# Mutating a nanobody against an HPr family protein

The target is an HPr family phosphocarrier protein from Oceanidesulfovibrio: MAERKDTMENAENGDVLTARTEVRVMNEQGLHARPAAKLAQEAQKYGCEVYLVAGDERVDAKSVVDILTLAAAHGTDLVLETQGEGASEAADRLALFFRNRFEDTV

The starting nanobody, numbered sequentially like the target: EVQLVESGGGLVQAGGSLRLFCAASGFTFDFAYQAWLRQAPGKRREWVALIRGDGSTEYADSVKDRFTISRDNAKNTVSLQMNSLKPEDTAIYFCARFSWDSPGLWGQGTQVTVSS

Folding the sequences together gives this model.
Amino acid sequence: MAERKDTMENAENGDVLTARTEVRVMNEQGLHARPAAKLAQEAQKYGCEVYLVAGDERVDAKSVVDILTLAAAHGTDLVLETQGEGASEAADRLALFFRNRFEDTV
Amino acid sequence: EVQLVESGGGLVQAGGSLRLFCAASGFTFDFAYQAWLRQAPGKRREWVALIRGDGSTEYADSVKDRFTISRDNAKNTVSLQMNSLKPEDTAIYFCARFSWDSPGLWGQGTQVTVSS
């Protein structure tokens, strides 16, 4: 919360809530189809927009094929960017996914 | 050792057609997606067409209704029929195979040049 630009003071102007979180690909074989599909499924649970940013490239994290075009290898640093209602929760939850290498946790 | 090899690229006049082929050596496995991507000079690589394991397809808006991805499982090949080509379709075209539990495989690319 404190690291984000919260638009609540600017609500009269229709500002969009935005969160940005640095994440890293921890999977030894990279962001291949199974982790990409799990990431997309988790992102689709949120109504906000969700993006992954790698340098100049910005892709829709709700699209498996867009995620795969990043070809992100093990150890790649990315920015997870969320916009809209629930952006902070989505960013927090999805960052956990990266830390857990897109595996379910008990 | 598994490789993807593209073929069928070349020079074509605007409004023309080309058919690209992608052959895989040394494997016949289930995969999540097979796709064609392209990279134009000075641009980032973008996907243009994909086909899923269940046979469903998806296209980028820029090529919809002009390109058709097809799969021949018996020959372990994927093709891209490109019709009504435009100069902006000029790019290196890559095929890629995205496996569920392994890194993606990429071909080395084939040049397609559309002259006006």

All structures and binding effects here are computed, not measured.

1. Here's what L50I+F98Y+D101H does to this binder: it lowers predicted affinity. In the parent, here the starting design, L50 (CDR2) rests on the target's V65, while in CDR3, F98 meets target L68 and D101 forms a salt bridge with target R34. Histidine gives up that negative charge, but with no reliable pose for the candidate, the cause stays open.

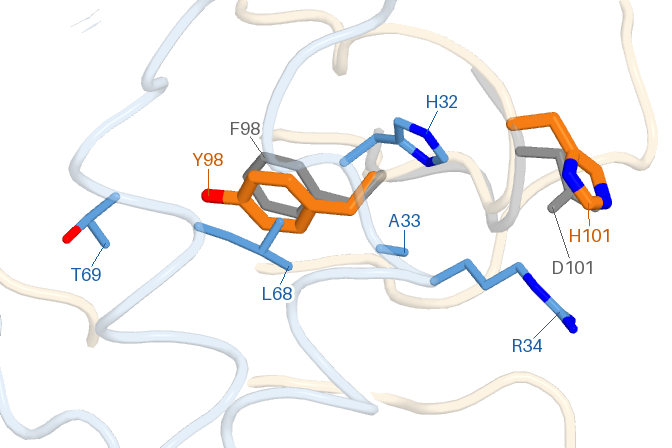
D101H and F98Y near target R34 and L68, with old side chains gray, new ones orange and target residues blue. Here and below, any dashes link polar atoms that lie close in one sampled model; the text goes by what most predictions agree on, which may be fewer bonds.

2. If you make Y33D+L50M+W100D, predicted binding drops sharply, and no convincing complex emerges. The parent's Y33 (CDR1) covers target V64 and L68. Its W100 (CDR3) lies against target A33 and R34, with backbone hydrogen bonds to H32 and R34. Small, charged aspartates are probably poor substitutes for these rings.

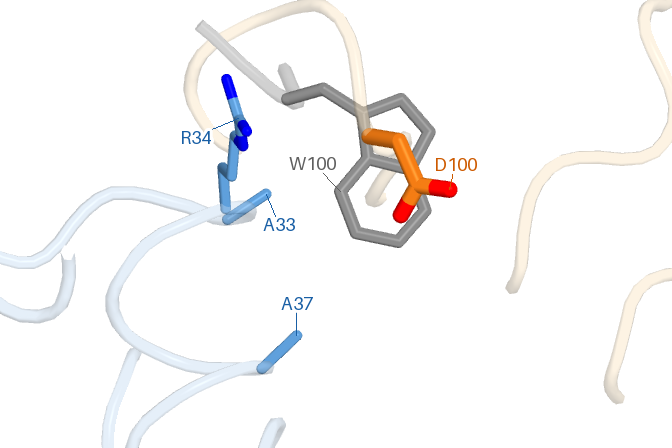
W100D beside target A33, R34 and A37.

3. The predicted effect of Y33V+W100Y, judged against the parent, is a large reduction in binding. The docking becomes uncertain. Both side chains shrink, so they may cover too little of the target around L68 and R34, even though position 100 stays aromatic.

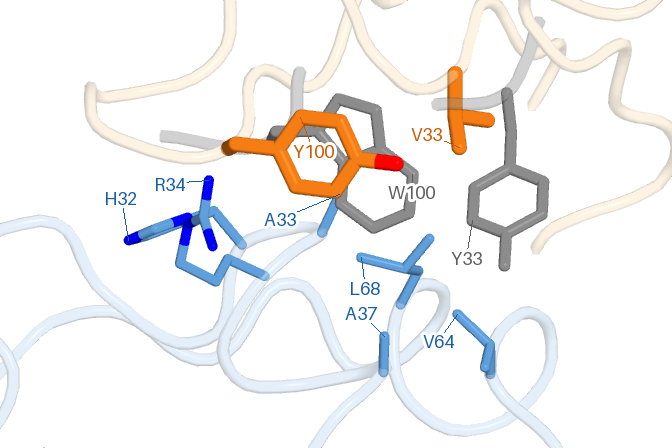
W100Y and Y33V near target A33, R34, V64 and L68.

4. Y33F+S102N in the binder leaves predicted binding about as is. F33 keeps the contacts with target V64 and L68 and adds V65, suggesting the tyrosine hydroxyl is dispensable. In CDR3, N102 only grazes target Q29 and H32, as serine did. The parent stays.

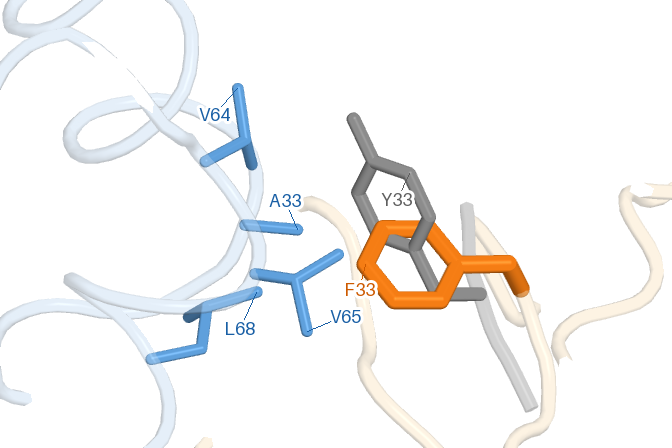
Y33F beside target V64, V65 and L68.

5. The model says F98V+S99D greatly weakens the interface, and it cannot place the binder with confidence. Valine may be too short to reach target L68. The parent's S99 (CDR3) bonds backbone to backbone with target A33, which aspartate could in principle also do.

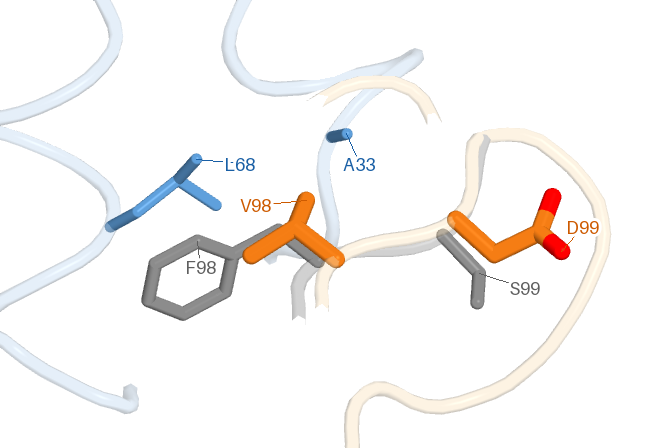
F98V and S99D near target A33 and L68, with the candidate laid onto the parent's pose.

6. Y33E+F98I is predicted to be strongly unfavorable, with no dependable pose. Both rings that touch target L68 are gone, and glutamate brings a charge to a greasy patch where it would likely be costly to bury.

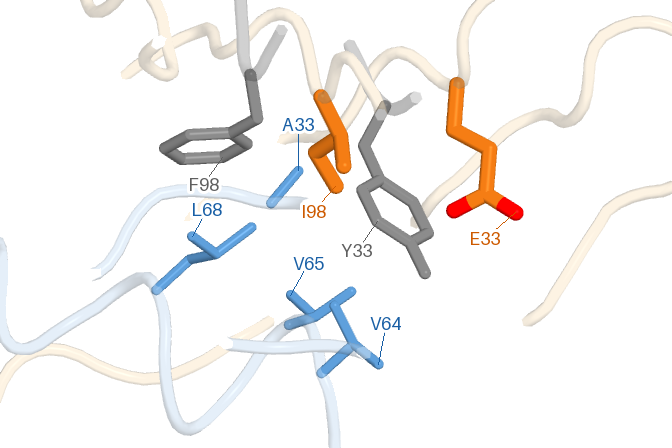
Y33E and F98I near target V64, V65 and L68.

7. Here's what F98W+D101L+P103A does: it lowers predicted affinity. W98 still meets target L68, but L101 cannot form the salt bridge with target R34, and A103 loses proline's packing on target Q29. The binder's framework R44 also stops leaning on target E57. These losses plausibly outweigh anything the larger ring offers.

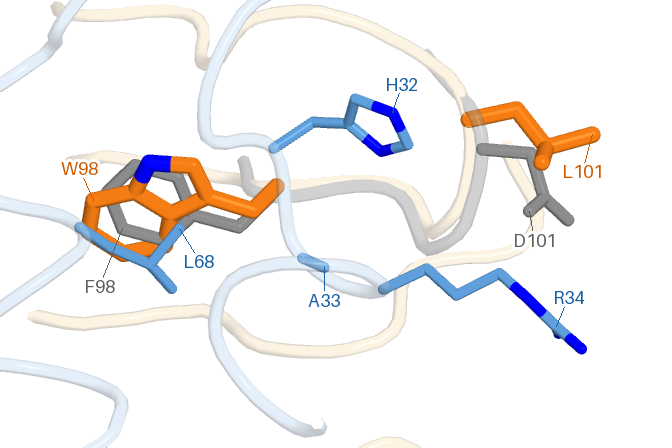
F98W and D101L near target R34 and L68.

8. Make F98I+D101S+S102L, and computed binding goes far down. The candidate has no trustworthy pose to inspect. It removes both the ring on target L68 and the charge paired with target R34, and either could matter.

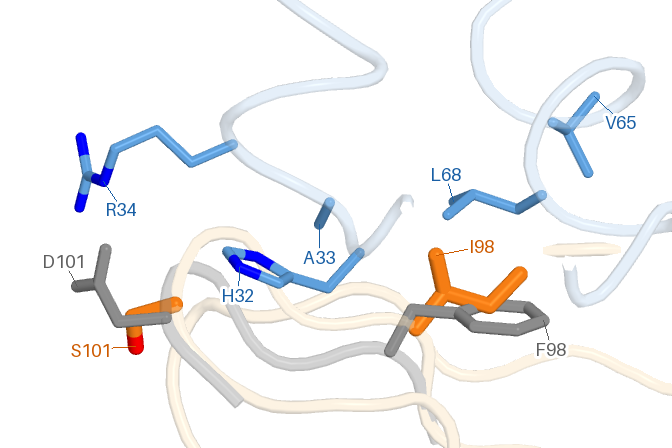
D101S and F98I near target R34 and L68, with the candidate laid onto the parent's pose.

9. Against the parent, the modelled effect of L50K+F98V is a steep reduction in binding. Where the binder sits is unclear. Lysine puts a charge where leucine met the target's hydrophobic V65, while valine shortens the side chain facing target L68.

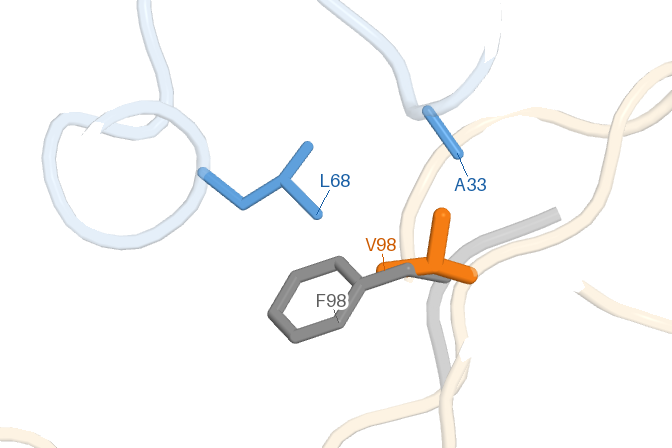
F98V near target A33 and L68, with the candidate laid onto the parent's pose.

10. L50K+F98L greatly weakens predicted binding, again without a settled pose. Leucine is larger than valine but brings no rescue. Since this candidate and the last share L50K, neither isolates the cost of losing the binder's F98.

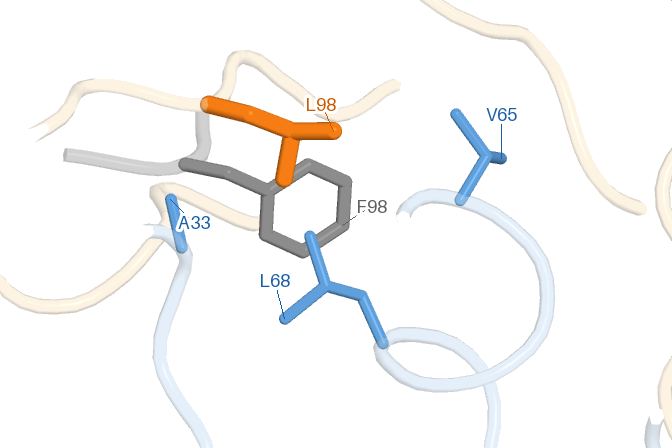
F98L near target A33, V65 and L68.

11. The model says F98M+W100E severely weakens the interface, leaving the arrangement in doubt. Glutamate might seem a good partner for target R34, but tryptophan offers that residue and target A33 a broad, flat surface. Flexible methionine likewise may be a poor stand-in for the ring on target L68.

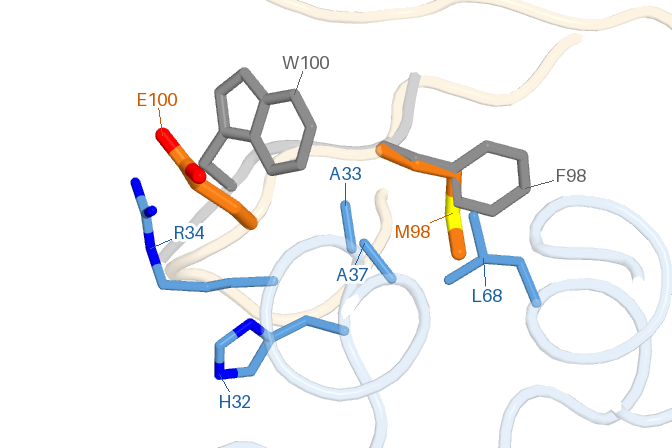
W100E and F98M near target R34 and L68, with the candidate laid onto the parent's pose.

12. L50A+D101G comes out strongly unfavorable in the prediction, with no credible docking. Both mutations strip away side chains, one that touched target V65 and one that paired with target R34. Glycine may also loosen CDR3.

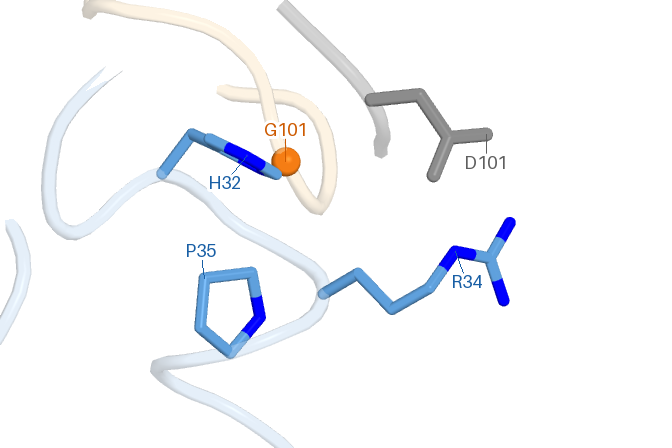
D101G near target H32, R34 and P35, with the candidate laid onto the parent's pose.

13. Here's what F29P+S99D+P103H does: it raises predicted affinity, making this the new parent. The contacts don't explain the gain. The binder's position 29 (CDR1) has no steady contact before or after, D99 loses the backbone bond to target A33, and H103 only brushes target Q29 and H32. S99D is tolerated here, which hints that F98V was the trouble in candidate 5.

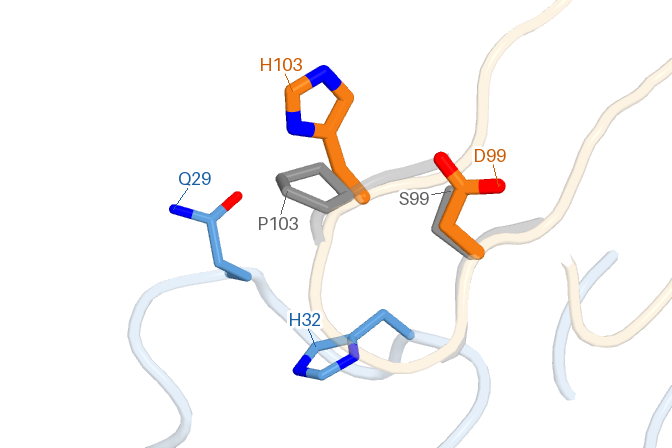
P103H and S99D near target Q29 and H32.

14. If you make D99F+S102T, predicted binding goes up, and both mutations carry forward. F99 restores the backbone bond to target A33, and T102 hydrogen-bonds to target Q29, which serine only skimmed. Framework W106 gains contact with target T69, while the binder's D101 loses packing on target R34 but keeps its salt bridge. A better-seated CDR3 could explain the gain.

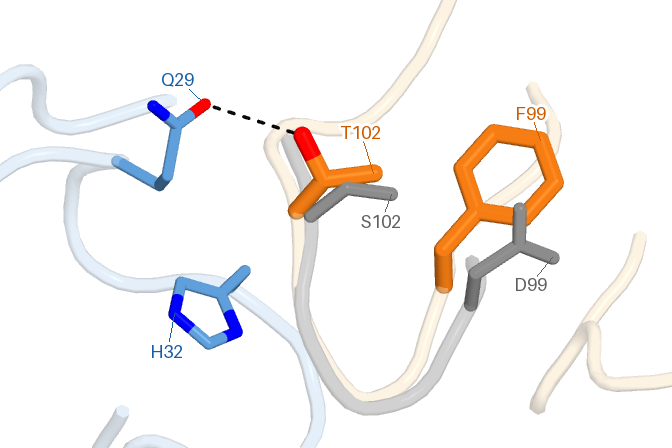
D99F and S102T near target Q29 and H32.

15. The computed effect of W100Q+T102H, relative to the new parent, is a large reduction in binding. The pose changes. Q100 loses tryptophan's hold on target H32, A33 and R34 and just skirts L70 and A71. H102 leaves target Q29 to touch A54, E57 and L70, bonding to the L70 backbone. These new contacts apparently cannot replace the old ones.

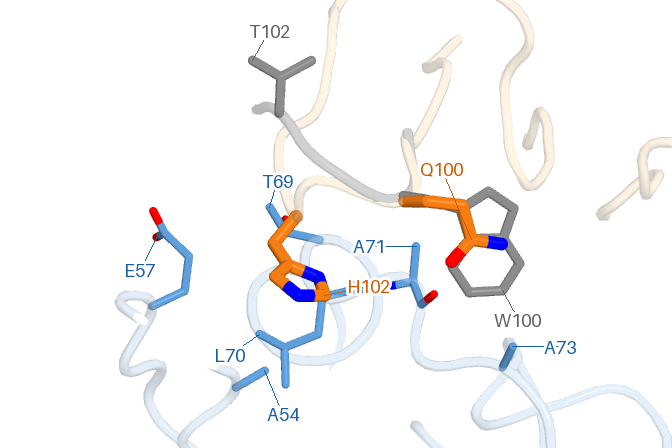
W100Q and T102H near target A54, E57, L70 and A71, with the parent laid onto the new pose.

16. F99S+T102G in the binder sharply weakens predicted binding, and no clear pose survives. Glycine has no hydroxyl to offer target Q29 and makes the loop more flexible. Serine at 99 bonded to target A33 in the starting design, so glycine is the likelier suspect, though the surrounding loop has changed.

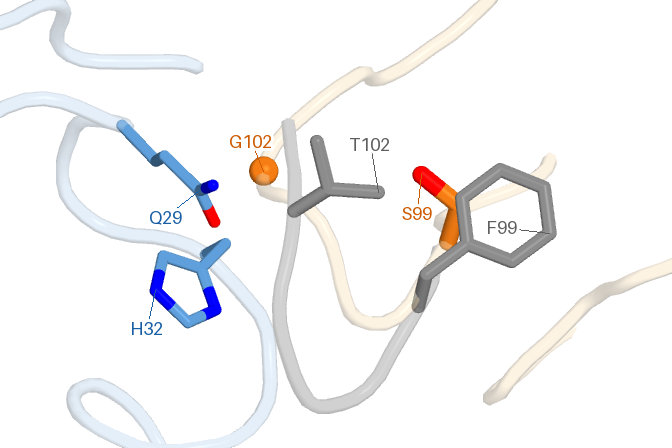
T102G and F99S near target Q29 and H32.

17. The model says A32G+Y33Q+F99I badly weakens the interface, with the binder's placement unresolved. This parent's Y33 covers target V64, V65 and L68, a patch that probably suits polar glutamine poorly. Glycine removes CDR1's light touch on target A33, and branched isoleucine might disturb the backbone bond to that same residue.

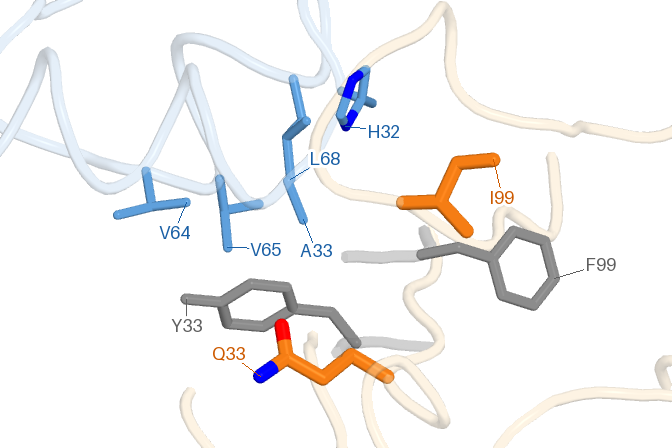
Y33Q and F99I near target A33, V64, V65 and L68, with the candidate laid onto the parent's pose.

18. A32V+Y33I is predicted to be favorable and becomes the parent. V32 settles against target A33, which alanine hardly reached, and the binder's W100 adds contact with target A37. I33 only lightly touches target V65 and L68, so a ring is not essential there. Closer packing around target A33 may compensate, though neither mutation is tried alone.

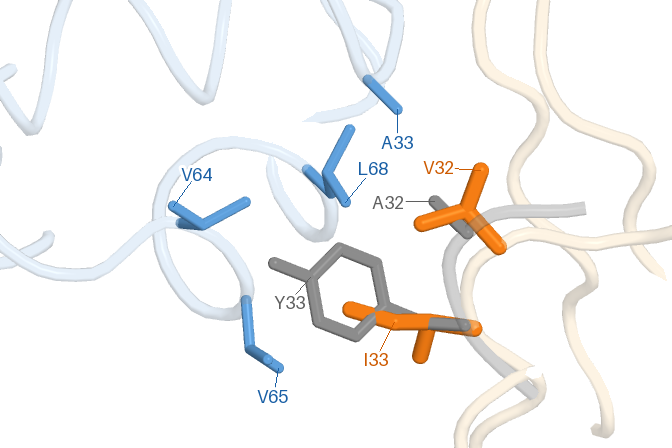
Y33I and A32V near target A33, V64, V65 and L68.

19. Here's what I33V+D101T does: it greatly lowers predicted affinity. V33 has no lasting contact with the target, and T101 trades the salt bridge with target R34 for glancing contacts with Q29 and H32. The lost charge pair looks the larger change, but the shorter side chain at 33 may contribute.

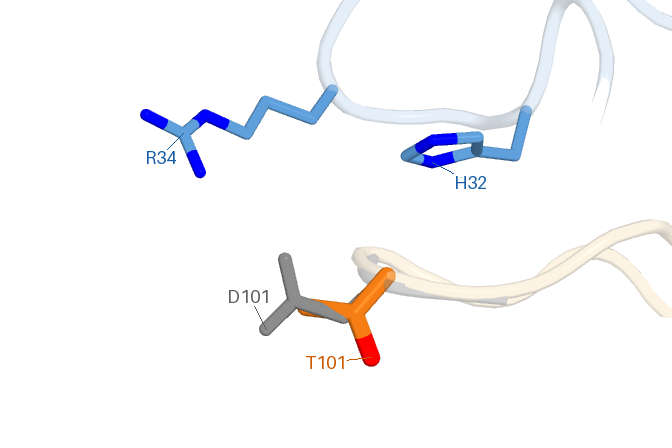
D101T near target H32 and R34.

The best design is candidate 18, which differs from the start by F29P+A32V+Y33I+S99F+S102T+P103H. It has a confidently modelled interface and far better predicted binding than the start.

Its sequence is: EVQLVESGGGLVQAGGSLRLFCAASGFTPDFVIQAWLRQAPGKRREWVALIRGDGSTEYADSVKDRFTISRDNAKNTVSLQMNSLKPEDTAIYFCARFFWDTHGLWGQGTQVTVSS

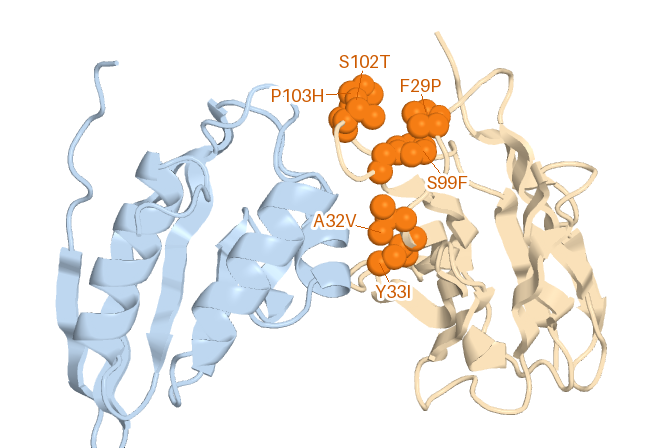
The final complex, with the target pale blue, the binder pale orange and side chains that differ from the start as orange spheres.

So what does this target want? Along its stretch from Q29 to A37, the predictions favor a close-fitting CDR3: tryptophan at 100 against target A33, R34 and A37, aspartate at 101 paired with R34, and threonine at 102 bonded to Q29. The binder's F99 and W100 add backbone hydrogen bonds, H103 rests on target Q29, and a small hydrophobic V32 meets target A33.

On the target's V65, L68 and T69, the predictions favor hydrophobic cover from the binder's L50 and F98 and its framework L37, W47 and W106. W47 also hydrogen-bonds to target D66, and R44 to the backbone of target D56, though these framework positions are never mutated. Binder position 33 accepts tyrosine, phenylalanine or, alongside V32, isoleucine.

The predictions argue against charged or strongly polar side chains at 33 and 50, losing the ring at 98, and replacing W100 or D101. Every candidate that changes L50, F98, W100 or D101 does worse, but each carries several mutations, so the case against any single one remains an inference.